# Antibody variants against thioredoxin-dependent peroxiredoxin

The target, thioredoxin-dependent peroxiredoxin: MPLAVGDLAPDFVLPAHDGSQVRLSDLRGQRVILWFYPEAMSPGCTQQACGFRDSIEALAAEDLTVLGISRDKVERLTRFAERDAIPFPLLSDEDLQVHLAYDTFGEKQLYGKTVQGVRRTTLVVDAEGRIEHAFYNTKAKNHVEMLRKRLGF

The starting antibody Fv, numbered sequentially along each chain: VH: EVQLVESGGGLVQPGRSLRLSCTASGFDFSDSPMDWVRQAPGKGLEWVAEIRSKMNDYHTEYAESVKGRFTISRDDSKSIVYLQMNSLRTEDTALYYCTRMPQLPFALGNKDYMPVWGKGTTVTVSS VL: DIQMTQSPSSVSASVGDRVTITCRASQSIYIILNWYQQKPGKAPKLLIYKANRLLSGVPSRFSGSGSGTDFTLTISSLQPEDFASYFCQQYLGRPRTFGGGTKVEME

Here is the predicted structure of the unmutated complex.
Amino acid sequence: MPLAVGDLAPDFVLPAHDGSQVRLSDLRGQRVILWFYPEAMSPGCTQQACGFRDSIEALAAEDLTVLGISRDKVERLTRFAERDAIPFPLLSDEDLQVHLAYDTFGEKQLYGKTVQGVRRTTLVVDAEGRIEHAFYNTKAKNHVEMLRKRLGF
Amino acid sequence: EVQLVESGGGLVQPGRSLRLSCTASGFDFSDSPMDWVRQAPGKGLEWVAEIRSKMNDYHTEYAESVKGRFTISRDDSKSIVYLQMNSLRTEDTALYYCTRMPQLPFALGNKDYMPVWGKGTTVTVSS
Amino acid sequence: DIQMTQSPSSVSASVGDRVTITCRASQSIYIILNWYQQKPGKAPKLLIYKANRLLSGVPSRFSGSGSGTDFTLTISSLQPEDFASYFCQQYLGRPRTFGGGTKVEME
Repeated sequence: MPLAVGDLAPDFVLPAHDGSQVRLSDLRGQRVILWFYPEAMSPGCTQQACGFRDSIEALAAEDLTVLGISRDKVERLTRFAERDAIPFPLLSDEDLQVHLAYDTFGEKQLYGKTVQGVRRTTLVVDAEGRIEHAFYNTKAKNHVEMLRKRLGF
Repeated sequence: EVQLVESGGGLVQPGRSLRLSCTASGFDFSDSPMDWVRQAPGKGLEWVAEIRSKMNDYHTEYAESVKGRFTISRDDSKSIVYLQMNSLRTEDTALYYCTRMPQLPFALGNKDYMPVWGKGTTVTVSS
Repeated sequence: DIQMTQSPSSVSASVGDRVTITCRASQSIYIILNWYQQKPGKAPKLLIYKANRLLSGVPSRFSGSGSGTDFTLTISSLQPEDFASYFCQQYLGRPRTFGGGTKVEME
């Protein structure tokens, strides 16, 4: 079931592209954007990542932290971050446990067919760890512009 | 209190070996990558080696200047990181720091991931 | 590797002077930059993180500015305890790399 506004965001610990480990509950006191995307370095995911990258100062001014989450291995996420100079953590959820807890993997439509895959999803977690916004099945194009408009900054 | 305490430095002749140890306390050592950084007298800081956590398969990396001669390792049960230095050269003379380098969560404002430095241990390589 | 170029390498100054130190990155590191103070024989001490955020307990005469590739550390009115070396460090990429340092000496 998709997470609803007000739900406690499921906690996790995931390895990041830089070799660190990121625990969601360690980020209490600031707002967190959880960006779930299908595949590192694909054109659509690159557009979204670069959009967040290019907005990093505006996000920091709003106390917004970005965490990207995909099923890619850490090594591939390292290449993604190096190639596109990504200044926020890219987290590896190879076994899909975090995707499943957030309902970001499952049935989706692709070219009119039902397939299993990652649902492009952006969630905002408030400073107390509860879902503030949930945007399931987002488009890659103009994603950060849409998000900034919805969040009012 | 977060602490890193290095030991094992000393005066050795070129070609000999030395093992440095660093004892960590006050944080979850087993979840953290650990690094060695050195500083030659009157010079800047030079990264030497890194060992990552168990979650990252204890992956290691080395500066080109020490690759093949130095080995970084860790014992999570004792919260100790080691630097085995073989085939020492005079240019390895430096103050060696054990450090927890800044990690990306620190860039996110989480002070629990702020960098930590030991006081260093001196290695002198001379004939 | 991301290279950090720091200038000047040294500066002679008197108590009360304004001191400015610059750091340039070989590629954008956005705001992922630390400034450290280091006194002889001592470990580096963190002063500023995220380019412009003062660590708790650091005097307000220290300030940082910049983003992208160009960064500045400023000491608005130098005090006797501020005679030290100063280093920038990026932590966007691996390995974490350092500027060459700036030695602030008493004139």

Every structure and outcome here was computed, and none was measured.

## Heavy CDR3 and light CDR1

The first mutant put aspartate in place of heavy Leu104, which lay against target Asp18 and Pro89 and hydrogen-bonded to Asp18 through its backbone. In short, predicted binding was far worse. No reliable pose emerged, but a carboxylate here would probably lose the hydrophobic packing and repel Asp18.

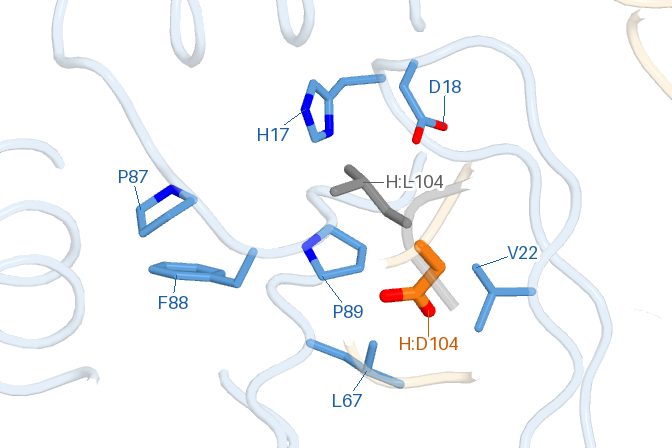
Aspartate (orange) in place of heavy Leu104 (gray), with target residues in blue, including Asp18, Pro87 and Pro89. Only one of the repeated predictions is pictured each time, with dashes for its possible hydrogen bonds; only those that persist from model to model count as bonds in the text.

Glutamine went in place of light Tyr30, which hydrogen-bonded to target Arg53 and rested on Arg53, Ile56, Ala85 and Pro87. The computed consequence was a loss of binding. The pose was uncertain, though glutamine plausibly could not cover the surface the ring had.

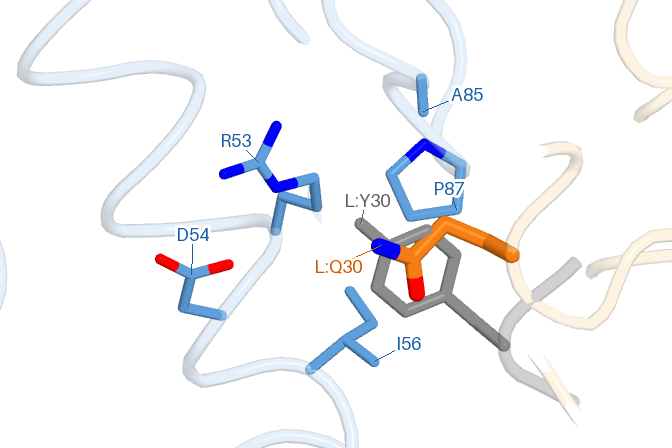
Glutamine in place of light Tyr30, with target Arg53, Ile56 and Pro87.

Lysine was tried in place of light Ile31, which only grazed target Glu57 and Ala60. This mutant was predicted to perform on par with the current lead, still the starting design, and was not kept. Lysine merely brushed Glu57 and formed no salt bridge, so the complementary charge apparently added little.

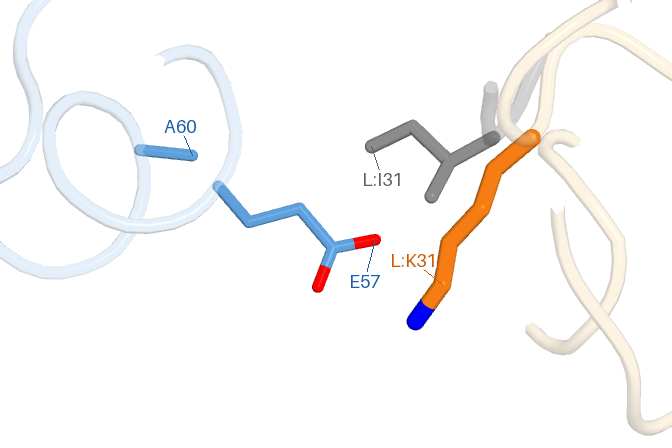
Lysine in place of light Ile31, with target Glu57 and Ala60.

## The CDR2 loops

The next swap put phenylalanine in place of heavy Asn56, which hydrogen-bonded to the backbone of target Gly19. Modelled binding was greatly improved, and this mutant became the current lead. The ring lay against target Asp18, Gly19, Val74 and Thr78, and heavy Met55 also reached Val74, although light Arg94 let go of Asp18. Covering this partly nonpolar patch was probably worth more than the hydrogen bonds given up.

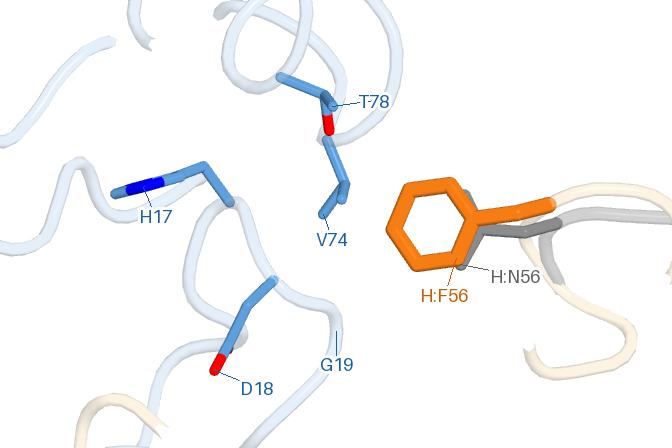
Phenylalanine in place of heavy Asn56, with target Gly19, Val74 and Thr78, the old binder overlaid on the new pose.

Serine went in place of light Arg53, which formed a salt bridge with target Asp63 and a hydrogen bond to the backbone of Ala60. Engagement was predicted to be impaired. Serine made no lasting contact, presumably lacking both the reach and the charge.

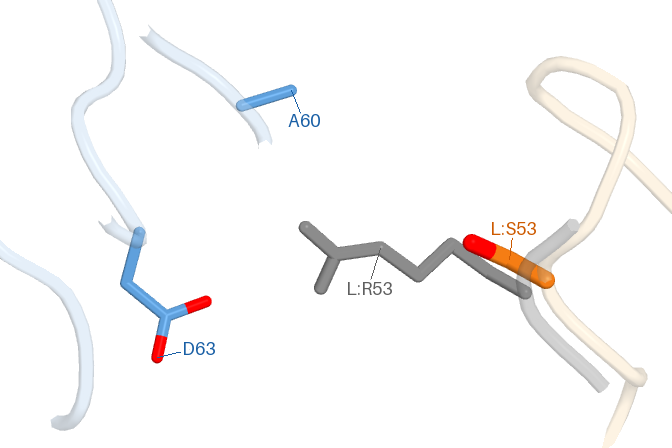
Serine in place of light Arg53, with target Ala60 and Asp63.

Histidine was tried in place of heavy Phe56, the ring covering target Asp18, Gly19, Val74 and Thr78. The modelled complex seemed more loosely bound. Histidine touched target Pro15, Gly19 and Val74 and hydrogen-bonded to the backbones of Gly19 and Ser20. As with asparagine, polar bonds appeared a poor substitute for a hydrophobic ring, perhaps because polar groups must shed water to make them.

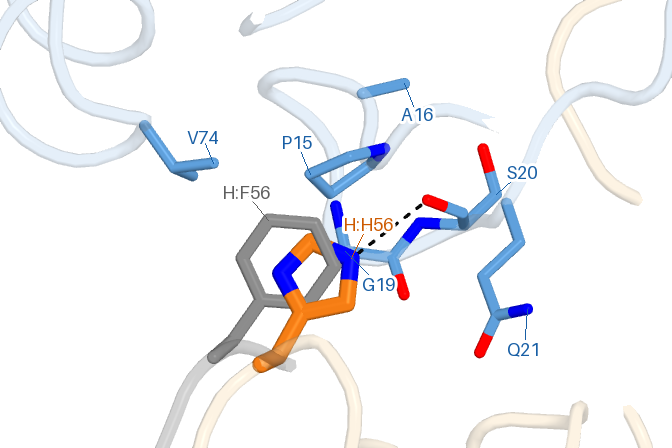
Histidine in place of heavy Phe56, with target Gly19, Ser20 and Val74, the old binder overlaid on the new pose.

## Light CDR3 and the CDR1 loops

Phenylalanine went in place of light Leu92, which sat against target Ala85 and Pro87. The prediction came down to much worse binding. The ring touched the same residues, but light Arg53 lost its bonds to target Ala60 and Asp63, and light Ile31 left target Ile56. The extra bulk may have propped the light chain away from the target.

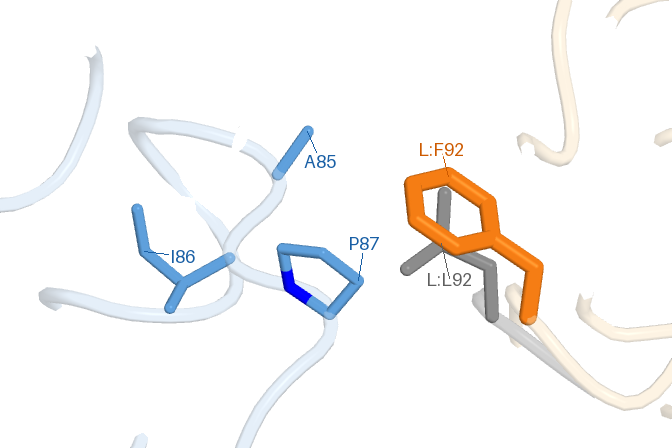
Phenylalanine in place of light Leu92, with target Ala85, Ile86 and Pro87.

Another mutant had isoleucine in place of light Tyr30, which in the current lead hydrogen-bonded to target Arg53 and contacted Arg53, Ile56 and Pro87. The result was a large loss in predicted binding. Isoleucine still met Arg53 and Pro87, but the hydrogen bond and the Ile56 contact went, and the pose shifted. Taken with glutamine, this suggested that the site needed both a broad ring and a polar tip.

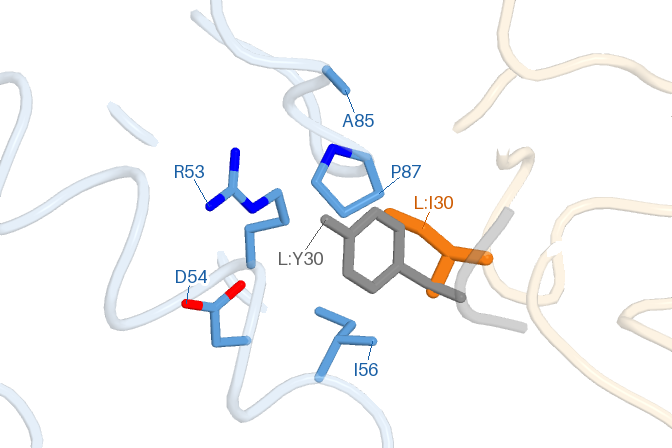
Isoleucine in place of light Tyr30, with target Arg53, Ile56 and Pro87.

Threonine was put in place of heavy Asp28, which had no persistent contact with the target. The mutant's computed performance matched the current lead's. Threonine found no partner either, which likely explained the indifference.

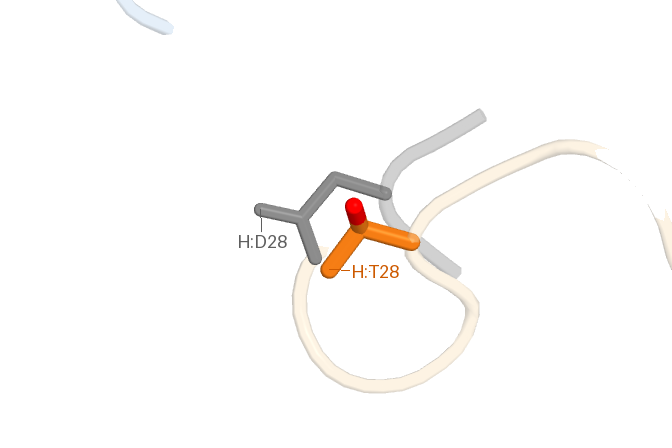
Threonine in place of heavy Asp28, with no target residue near enough to draw.

## Across the heavy-chain loops

Valine went in place of heavy Pro105, which then lay against target Ser20. Carrying valine, the binder improved in predicted binding and became the current lead, with heavy Phe56 retained. The pose shifted, setting valine against target Leu27 and Pro89, while heavy Phe56 traded target Asp18 for Pro15. A branched aliphatic group probably suited that hydrophobic surface, though release of proline's backbone constraint may also have helped.

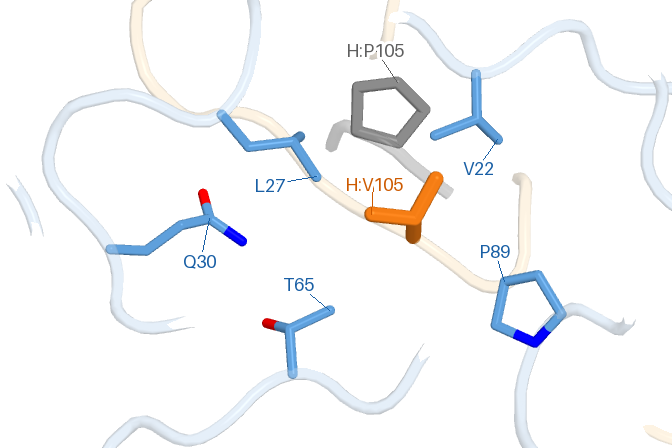
Valine in place of heavy Pro105, with target Val22, Leu27 and Pro89, the old binder overlaid on the new pose.

Glycine was tried in place of heavy Arg52, which hydrogen-bonded to the backbone of target His17 and leaned on Gly19. Engagement was predicted to be preserved. Those contacts disappeared, and heavy Met55 moved from target Gln21 to Val74. The arginine seemed to contribute little on balance.

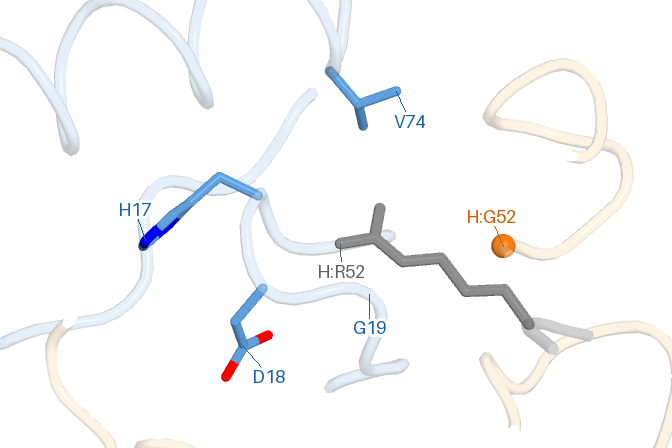
Glycine in place of heavy Arg52, with target His17, Gly19 and Val74.

Asparagine went in place of heavy Asp31, which touched target Gln21. The modelled complex seemed about as tightly bound as before. Asparagine kept the contact, which apparently did not depend on charge.

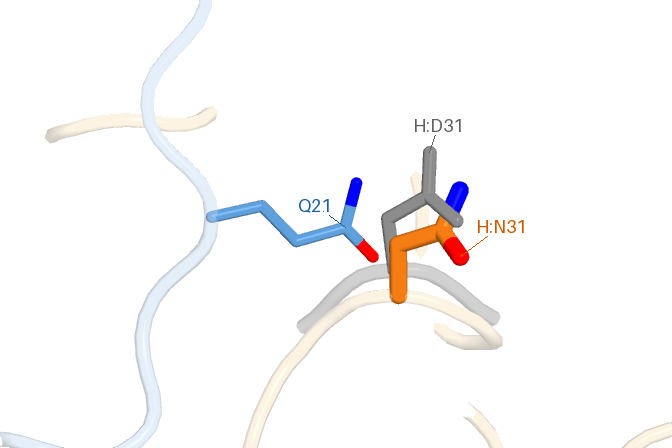
Asparagine in place of heavy Asp31, with target Gln21.

The next swap put isoleucine in place of heavy Val105, which rested on target Leu27 and Pro89. The prediction, in brief, was no real change. Isoleucine held Leu27 but not Pro89, so either branched side chain appeared adequate, with nothing gained from the extra carbon.

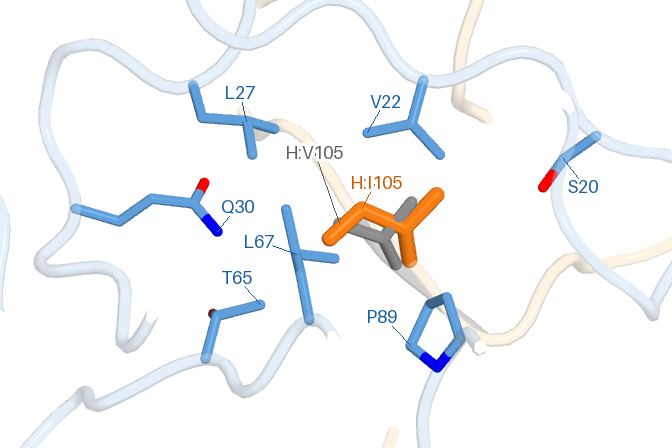
Isoleucine in place of heavy Val105, with target Val22, Leu27 and Pro89.

Tyrosine went in place of heavy Phe106, whose backbone hydrogen-bonded to target Gln30. This made little difference to computed binding. The bond survived, probably because it did not involve the side chain, although heavy Val105 lost touch with target Pro89.

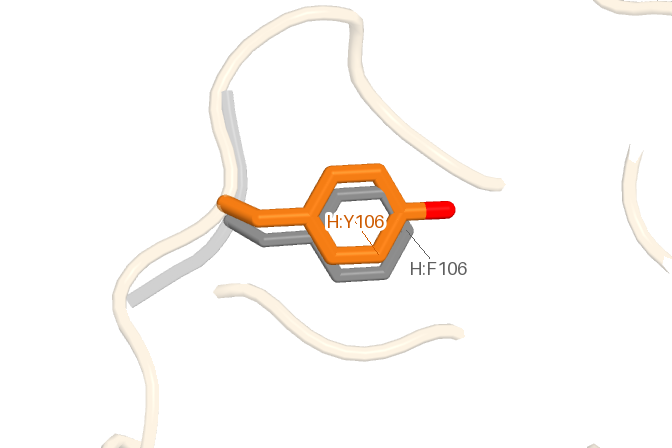
Tyrosine in place of heavy Phe106, with no target residue near enough to draw.

Threonine was tried in place of heavy Arg52, the partner of target His17 and Gly19. The mutant was predicted to perform about as well as the current lead, which stayed unchanged. Like glycine, threonine made no stable contact, reinforcing the inference that this arginine was dispensable.

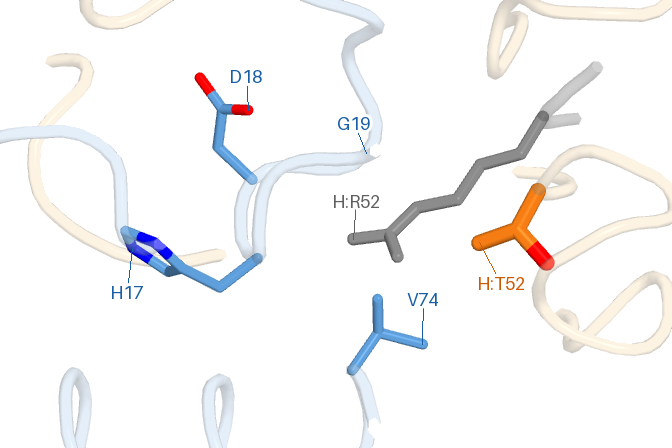
Threonine in place of heavy Arg52, with target His17, Gly19 and Val74.

## Light CDR1 at target Pro87

Glutamine went in place of light Ile32, which sat against target Pro87. With this swap, modelled binding was impaired. Glutamine kept that contact and added a hydrogen bond to the Pro87 backbone, but the pose shifted. Heavy Arg52 gained a salt bridge to target Glu82, while heavy Asp31 and Met55 lost target Gln21 and Pro15, respectively. The contacts alone did not explain the loss, though burying an amide against proline may have been costly.

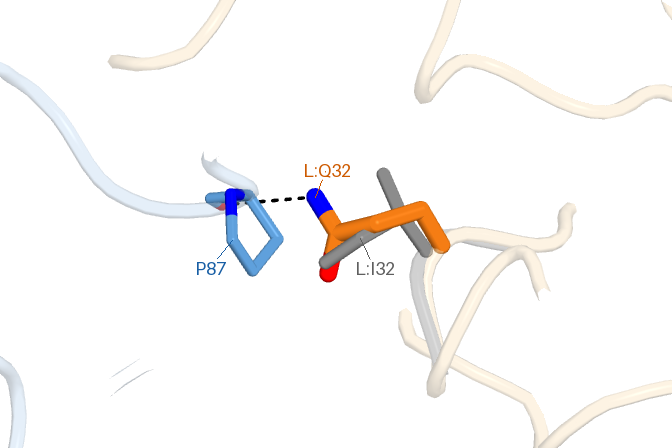
Glutamine in place of light Ile32, with target Pro87.

## The whole interface

The best design carried phenylalanine in place of heavy Asn56 and valine in place of heavy Pro105. It was predicted to bind far better than the start, with a confidently modelled interface.

Its sequence: VH: EVQLVESGGGLVQPGRSLRLSCTASGFDFSDSPMDWVRQAPGKGLEWVAEIRSKMFDYHTEYAESVKGRFTISRDDSKSIVYLQMNSLRTEDTALYYCTRMPQLVFALGNKDYMPVWGKGTTVTVSS VL: DIQMTQSPSSVSASVGDRVTITCRASQSIYIILNWYQQKPGKAPKLLIYKANRLLSGVPSRFSGSGSGTDFTLTISSLQPEDFASYFCQQYLGRPRTFGGGTKVEME

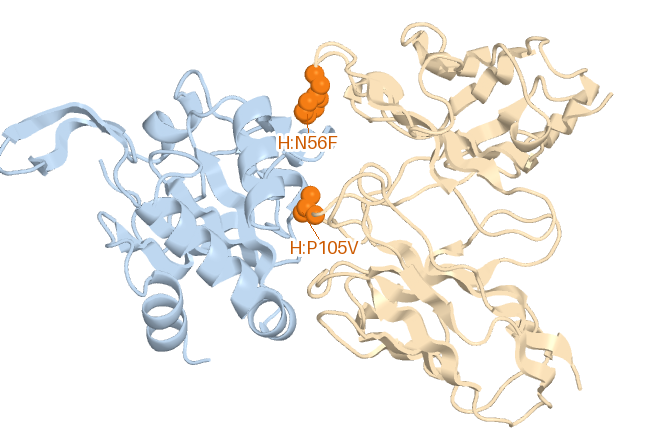
The final complex, with the target pale blue, the binder pale orange and the side chains that differ from the start as orange spheres.

On the heavy chain, the predictions favored hydrophobic side chains: phenylalanine at 56 over target Gly19 and Val74, leucine at 104 against target Asp18 and Pro87 to Pro89, and valine or isoleucine at 105 by target Leu27. On the light chain, they favored tyrosine at 30 against target Arg53 and Ile56, aliphatic residues at 32 and 92 around target Pro87, and arginine at 53 to reach target Asp63. Heavy positions 28, 31, 52 and 106 and light position 31 tolerated the swaps tried, without benefit.

The predictions argued against an acid at heavy 104, a bulky ring at light 92, and giving up light Tyr30 or light Arg53. They also disfavored polar side chains at heavy 56 and light 32, even ones that added hydrogen bonds.